A protein surface made largely of loops poses a mixed chemical problem: its exposed backbone groups give up water when a partner arrives, while its nonpolar side chains present an uneven shape to cover. The site considered here, on a CENP-V/GFA domain-containing protein from Mycosphaerellaceae, mixes methionines and prolines with charged residues.

Target sequence: MSTQIHGGCNCGQHKFTIPSPTEMNLCHCIDCCKWAGAFHSAHLMMSTSVIKSEGPTPKTYTVKADSGNTMERAWCNNCGAGIWIRQIEEEGKEPERTNLKAGLFERQEVCGPTMENWMKNMMPWETPAKGTKRQAVDGN

Starting minibinder: GKKLSASQEKELSDFISDTVEFIMDIAAQMIEEGGGSEEAKAEALEYVERHMSYLAKNAEDLREDLLN

Predicted structure:
Amino acid sequence: MSTQIHGGCNCGQHKFTIPSPTEMNLCHCIDCCKWAGAFHSAHLMMSTSVIKSEGPTPKTYTVKADSGNTMERAWCNNCGAGIWIRQIEEEGKEPERTNLKAGLFERQEVCGPTMENWMKNMMPWETPAKGTKRQAVDGN
Amino acid sequence: GKKLSASQEKELSDFISDTVEFIMDIAAQMIEEGGGSEEAKAEALEYVERHMSYLAKNAEDLREDLLN
Repeated sequence: MSTQIHGGCNCGQHKFTIPSPTEMNLCHCIDCCKWAGAFHSAHLMMSTSVIKSEGPTPKTYTVKADSGNTMERAWCNNCGAGIWIRQIEEEGKEPERTNLKAGLFERQEVCGPTMENWMKNMMPWETPAKGTKRQAVDGN
Repeated sequence: GKKLSASQEKELSDFISDTVEFIMDIAAQMIEEGGGSEEAKAEALEYVERHMSYLAKNAEDLREDLLN
């Protein structure tokens, strides 16, 4: 039985319905920090096919990483809320995996973090979350 | 003067040991990711130095919080 949770951006034009999440990554890469305005960004990881979306296409920006991967980051063009990050595998096609910003959802309905990556970038005054798998850079 | 209880001493000790373990684990991963190169080792050393410089301060802050 899958419990569904609901989330959306601050202005309400983007709305999402997903199954209760079981995996969260805290990403410390520099691009995610700039996009989030923070020293990490919290991402719920899931198949794109389980996400029910309402509203316009969000604003996006793509970056080719040094690995050759193309990463797409999205936000609401009206209120600025971060929406997703996903790896683009083929131009023009929706990727099979999408990472939704955890903050779009009520904090009592999301899982705790299970992974932390780009930990070489973690600020020394911060403490890693307990019980996570931790990677210095991008791991699979 | 106040003293930490045994459980408070363990909390402080665990914070320090967990932080050192984390720092060294990430440093080792950085070296592995860089193929053991001198550049990767230098980056890992700088990482360790930066985080260790903060550890003493963070441990003292925790000790003061526990005492108050």

All structures here are computed, and each effect on binding comes from a calculation rather than an experiment.

The binder has 68 residues, so every residue numbered above 100 belongs to the target. Binder helix 1 presents F22, I26, Q29, M30 and E33 to the site, and helix 2 presents Y47, R50, H51 and Y54. Each variant is made from, and compared with, the best design so far, called the parent.

Relative to the parent, Q29M/E43R greatly lowers predicted affinity. Q29 hydrogen-bonds to the backbone of target R134 and A136, which a methionine side chain cannot do, while arginine at 43 would put a positive charge near target K120. Either could hurt, but the variant yields no reliable complex to inspect.

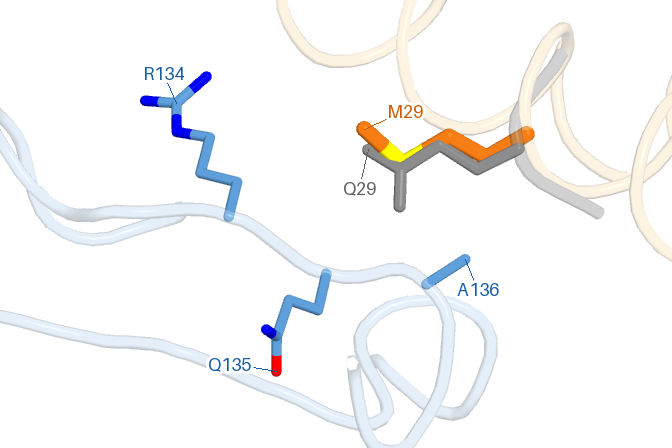
Q29M beside target R134, Q135 and A136, with the old side chain gray, the new one orange and target residues blue. Dashes in these pictures mark polar contacts in a single prediction; a bond that most other predictions lack is treated as absent in the text.

The I26Q/H51M variant is predicted to bind far worse. Its placement is uncertain, but the parent suggests two costs: glutamine makes a nonpolar contact with target M119 and A136 polar, and methionine forfeits the hydrogen bond from H51 to the M122 backbone.

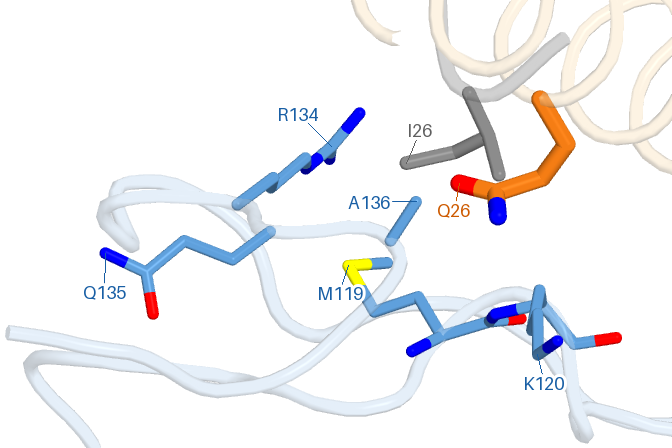
I26Q near target M119, K120 and A136.

For Q29N/R50A, the computed effect is detrimental. Asparagine keeps the amide but may fall short of the target backbone, and alanine removes the long side chain resting on P124. Without a dependable model, both explanations remain inferences.

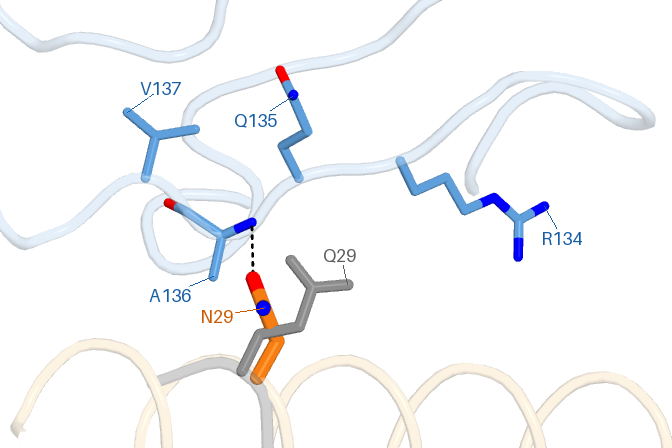
Q29N alongside target R134 through V137.

Modeling suggests that the binder loses affinity with F22Q/Y47L. In the parent, F22 nestles among target M119, M122, P128 and R134, while Y47 lies against K120 and bonds to the M119 backbone. Removing both rings plausibly loosens the fit, though the new arrangement is unresolved.

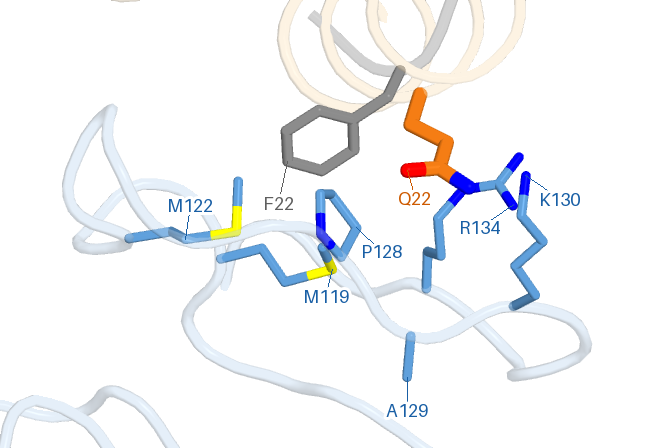
F22Q among target M119, M122, P128 and R134.

T19R is predicted to bind better than the parent. Threonine makes no lasting target contact, whereas arginine reaches the backbone of P124 and E126, its hydrogen-bond donors well suited to loop carbonyls. This apparently outweighs the loss of the bond between Y47 and M119. T19R is carried forward.

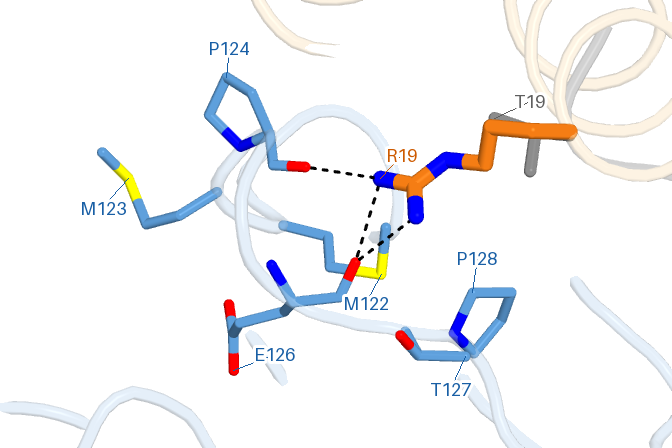
T19R beside the target loop containing P124, E126 and T127.

Against this new parent, Q29M/Y54F lowers predicted affinity. F54 keeps the tyrosine's contacts with target P124 and W125, but M29 merely leans on R134, making the lost backbone bonds the likelier cause. E33 gains bonds to the A136 and V137 backbone, yet I26 and H51 each lose some packing.

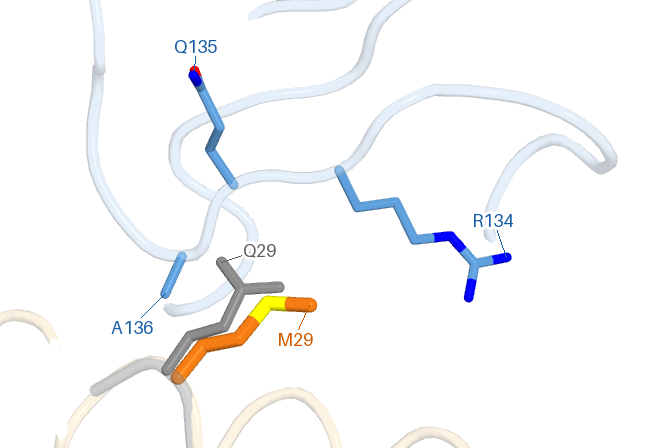
Q29M next to target R134, Q135 and A136.

With A56P alone, the binder is expected to bind worse. Neither residue at this position holds a steady target contact, so contacts do not explain the result. Proline may disturb helix 2, since it lacks the backbone NH used in helical hydrogen bonding.

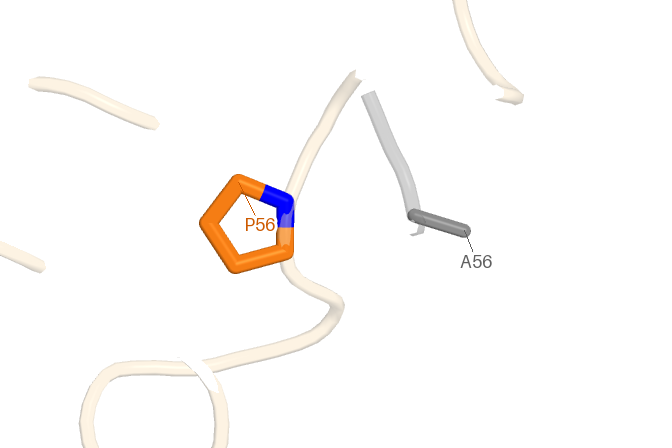
A56P, with no target residue near enough to draw.

The calculation finds M30S/H51T strongly detrimental. No trustworthy complex emerges, but both replacements are short: serine probably cannot cover target K120 as M30 does, and threonine is unlikely to reproduce the hold of H51 on M122 and P124.

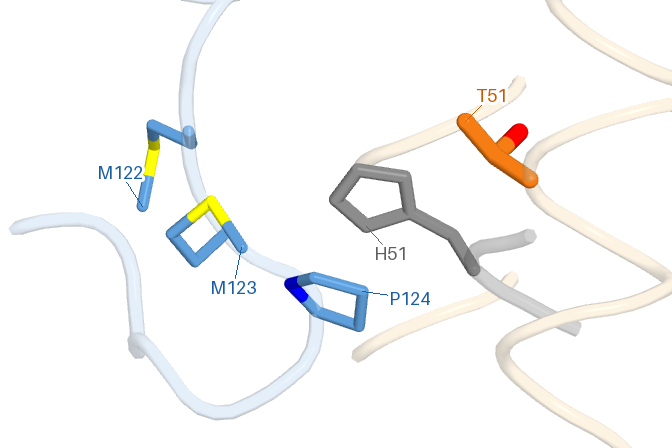
H51T facing target M122, M123 and P124.

Upon I26Q/E33Y, modeled affinity falls sharply. Glutamine again replaces the hydrocarbon against target M119 and A136, and a bulky ring replaces the glutamate beside V137. The binding geometry is undetermined. Two poor results now cast suspicion on I26Q, although neither isolates it.

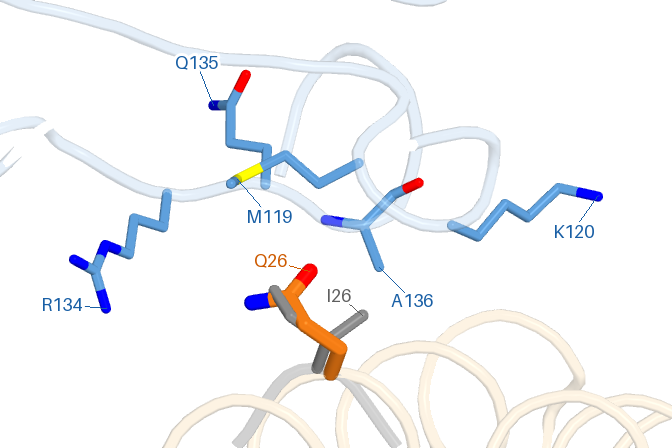
I26Q with target M119, R134 and A136.

Predicted binding for F22L/Q29D is weaker than the parent's. Leucine still touches target P128 and R134 but leaves both methionines, and H51 also stops packing against M122. Aspartate, shorter than glutamine and lacking its donor group, keeps a backbone bond to A136 but loses the one to R134.

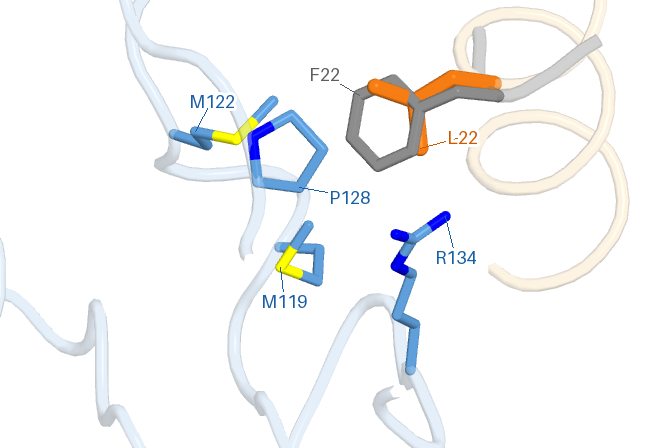
F22L among target M119, M122, P128 and R134.

Compared with the parent, E33A/Y47F raises predicted affinity. F47 still rests on target K120, while A33 only grazes V137. The tyrosine has already lost its backbone bond in this parent, so shedding its hydroxyl, or the glutamate's charge, may reduce the cost of displacing water. Both changes are carried forward.

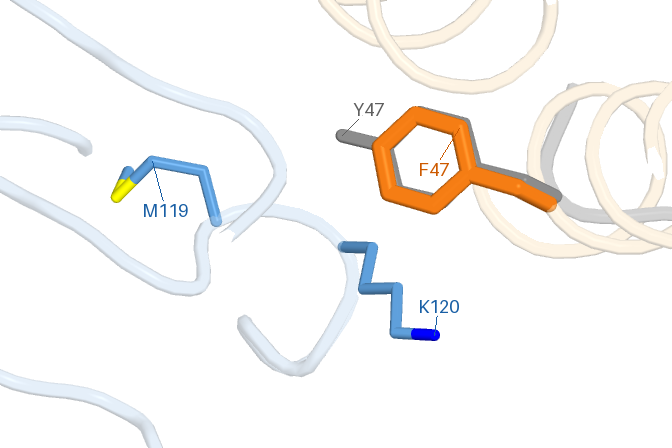
Y47F beside target M119 and K120.

The F22L/R50V variant is predicted to bind about as well as its parent. Leucine retains target M122 and P128 while losing M119 and R134, and valine takes over the contact with P124. Smaller nonpolar side chains seem adequate in this pairing, but the parent stays unchanged.

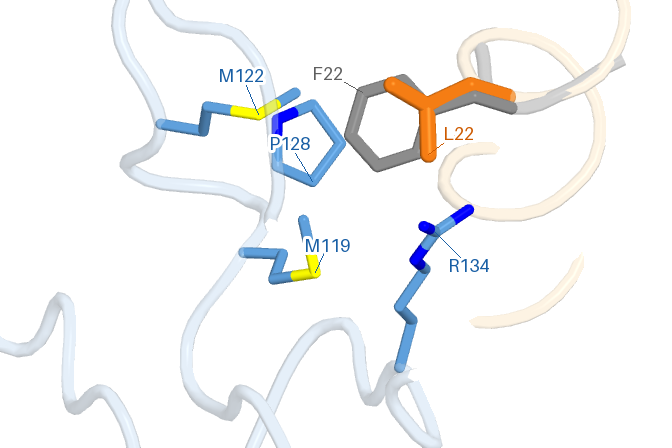
F22L with target M119, M122, P128 and R134 nearby.

The computed effect of S17T/Y54A is negligible, and neither change is kept. Position 17 has no regular target partner. A54 still touches P124, and the loss of its W125 contact, along with Q29's packing against A136, appears to cost little.

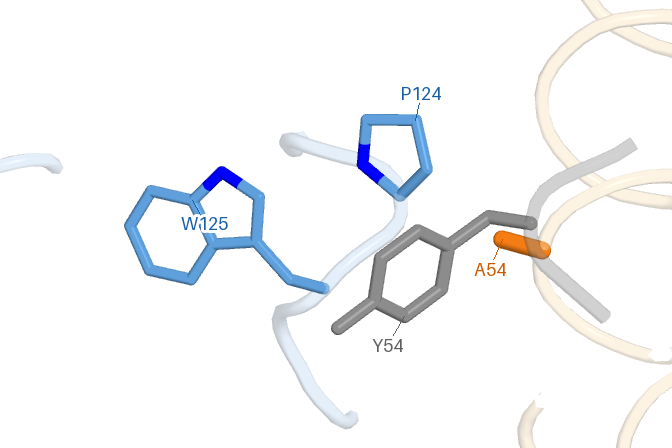
Y54A opposite target P124 and W125.

Modeling indicates a large loss of affinity with Q29S. Serine only brushes target A136, giving up the backbone bonds to R134 and A136 and the packing against Q135. This single change isolates position 29, and suggests that a small polar group cannot substitute for an amide held at the proper distance.

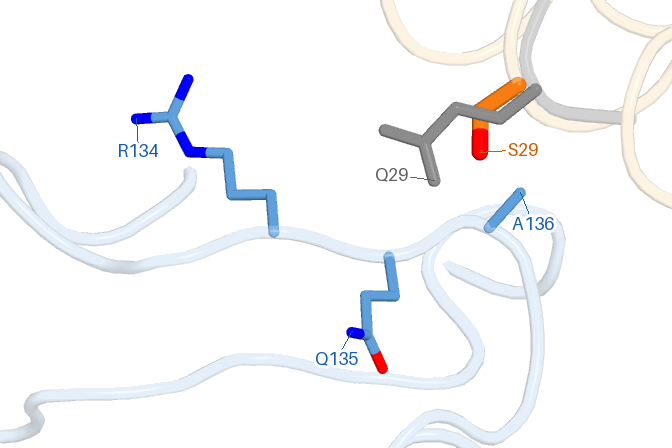
Q29S near target R134, Q135 and A136.

Q29S/F47Y is expected to bind far more weakly than the parent. The complex cannot be modeled with confidence, but Q29S suffices for a large loss, and restoring the hydroxyl at 47 does not rescue it.

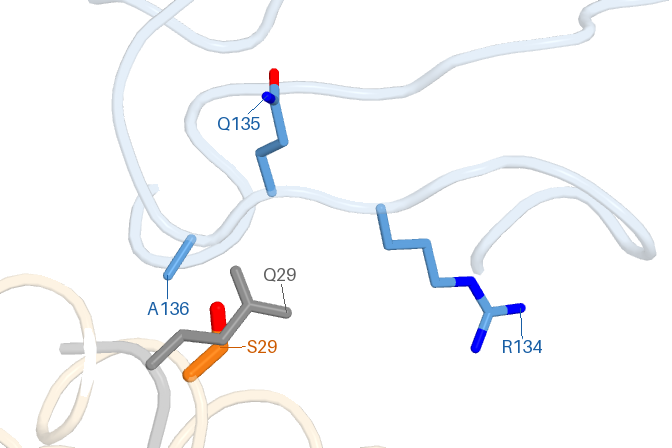
Q29S alongside the target segment R134 to A136.

A6P/V48A leaves predicted affinity near the parent's level and is not adopted. Neither position engages the target before or after. Proline may be tolerated at 6 because it lies near the start of helix 1, where a backbone NH is less needed.

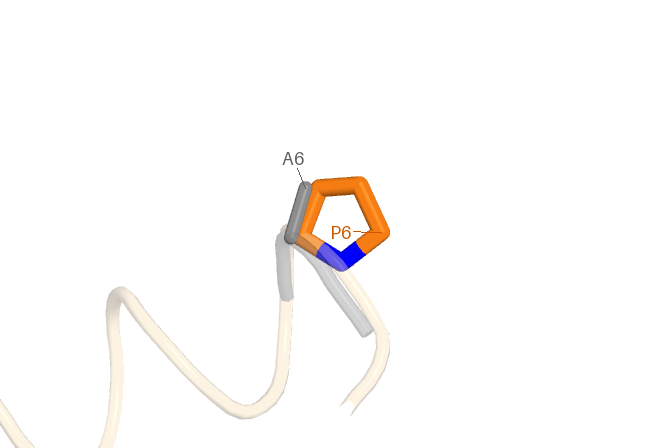
A6P, with no target residue within drawing range.

By calculation, M30D/R50L is highly detrimental. The contacts alone do not explain this: D30 forms a salt bridge with target K120, L50 stays against P124, and I26 and A33 gain packing. One possibility is that dehydrating a carboxylate where methionine sat costs more than the ion pair returns.

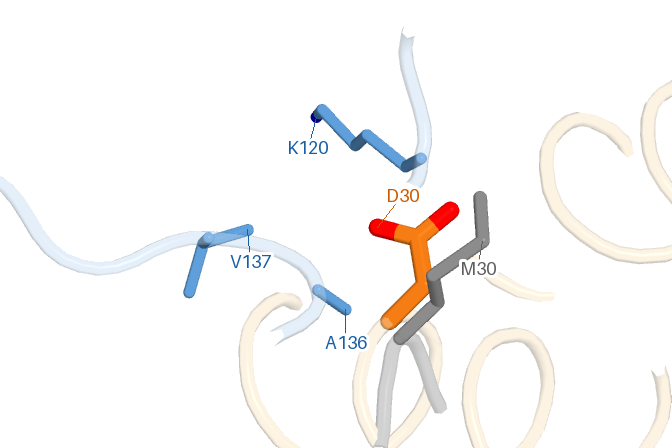
M30D with target K120, A136 and V137.

With F22V/F47R, the modeled binder loses affinity. R47 bonds to the backbone of target M119 and K120, and binder D25 pairs with R134. However, V22 reaches neither target methionine, and R19 loses its bonds to P124 and E126. The new polar contacts apparently fail to repay these losses.

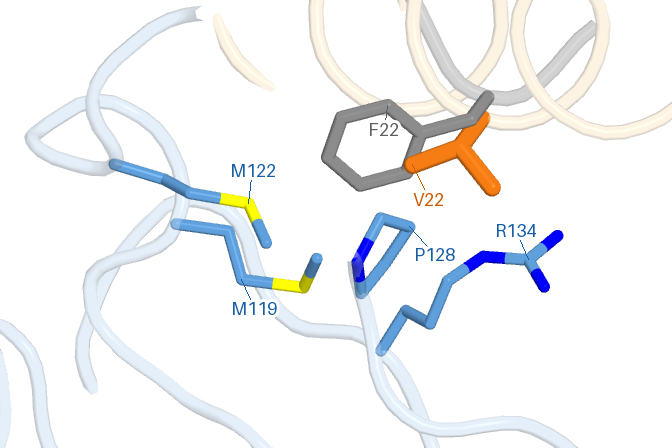
F22V among target M119, M122, P128 and R134.

L45A/A56P is predicted to bind better than the parent, and both changes are kept. Neither position contacts the target steadily, but R19 gains a hydrogen bond to T127, and binder N58 gains one to the P124 backbone, suggesting an adjustment of helix 2. Because A56P alone is unfavorable in an earlier parent, its effect may depend on L45A or on the intervening changes.

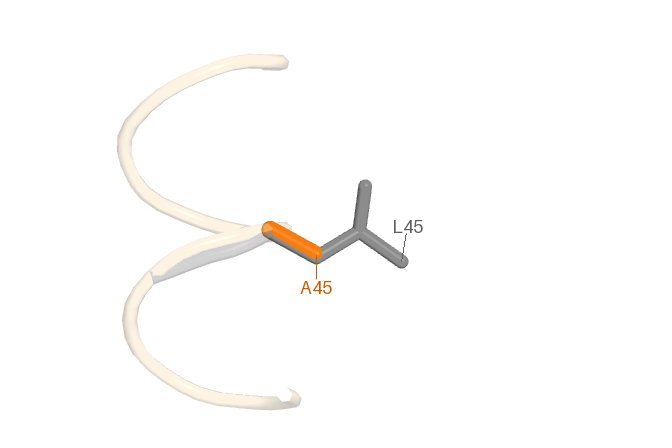
L45A, with no target residue close enough to appear.

The best design overall is therefore T19R/E33A/L45A/Y47F/A56P, predicted to bind far better than the starting design. Its confidently modeled interface also includes a salt bridge from E43 to target K120 and a hydrogen bond from R50 to the K120 backbone.

Final sequence: GKKLSASQEKELSDFISDRVEFIMDIAAQMIEAGGGSEEAKAEAAEFVERHMSYLPKNAEDLREDLLN

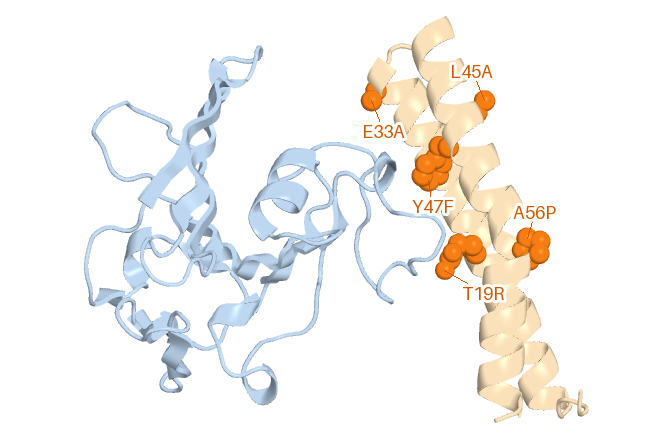
The final complex, with the target pale blue, the binder pale orange and side chains that differ from the start as orange spheres.

For this target, the predictions favor side chains that reach and hydrogen-bond to exposed loop backbone. The clearest cases are glutamine at binder position 29, facing R134 and A136, and arginine at 19, facing P124, E126 and T127. H51 and N58 follow the same pattern, though neither is tested alone. Between these anchors, the favored surface is nonpolar: phenylalanine or perhaps leucine at 22, isoleucine at 26, and methionine at 30 with phenylalanine at 47 against K120. Positions 33, 50 and 54 accept smaller nonpolar residues in the combinations tried.

The predictions disfavor shortening Q29 or removing its amide and, on the evidence of paired changes, putting polar residues at 22, 26 or 30 or replacing H51. An added salt bridge does not guarantee a predicted gain, and a helix change away from the interface is best judged in the exact sequence that will carry it.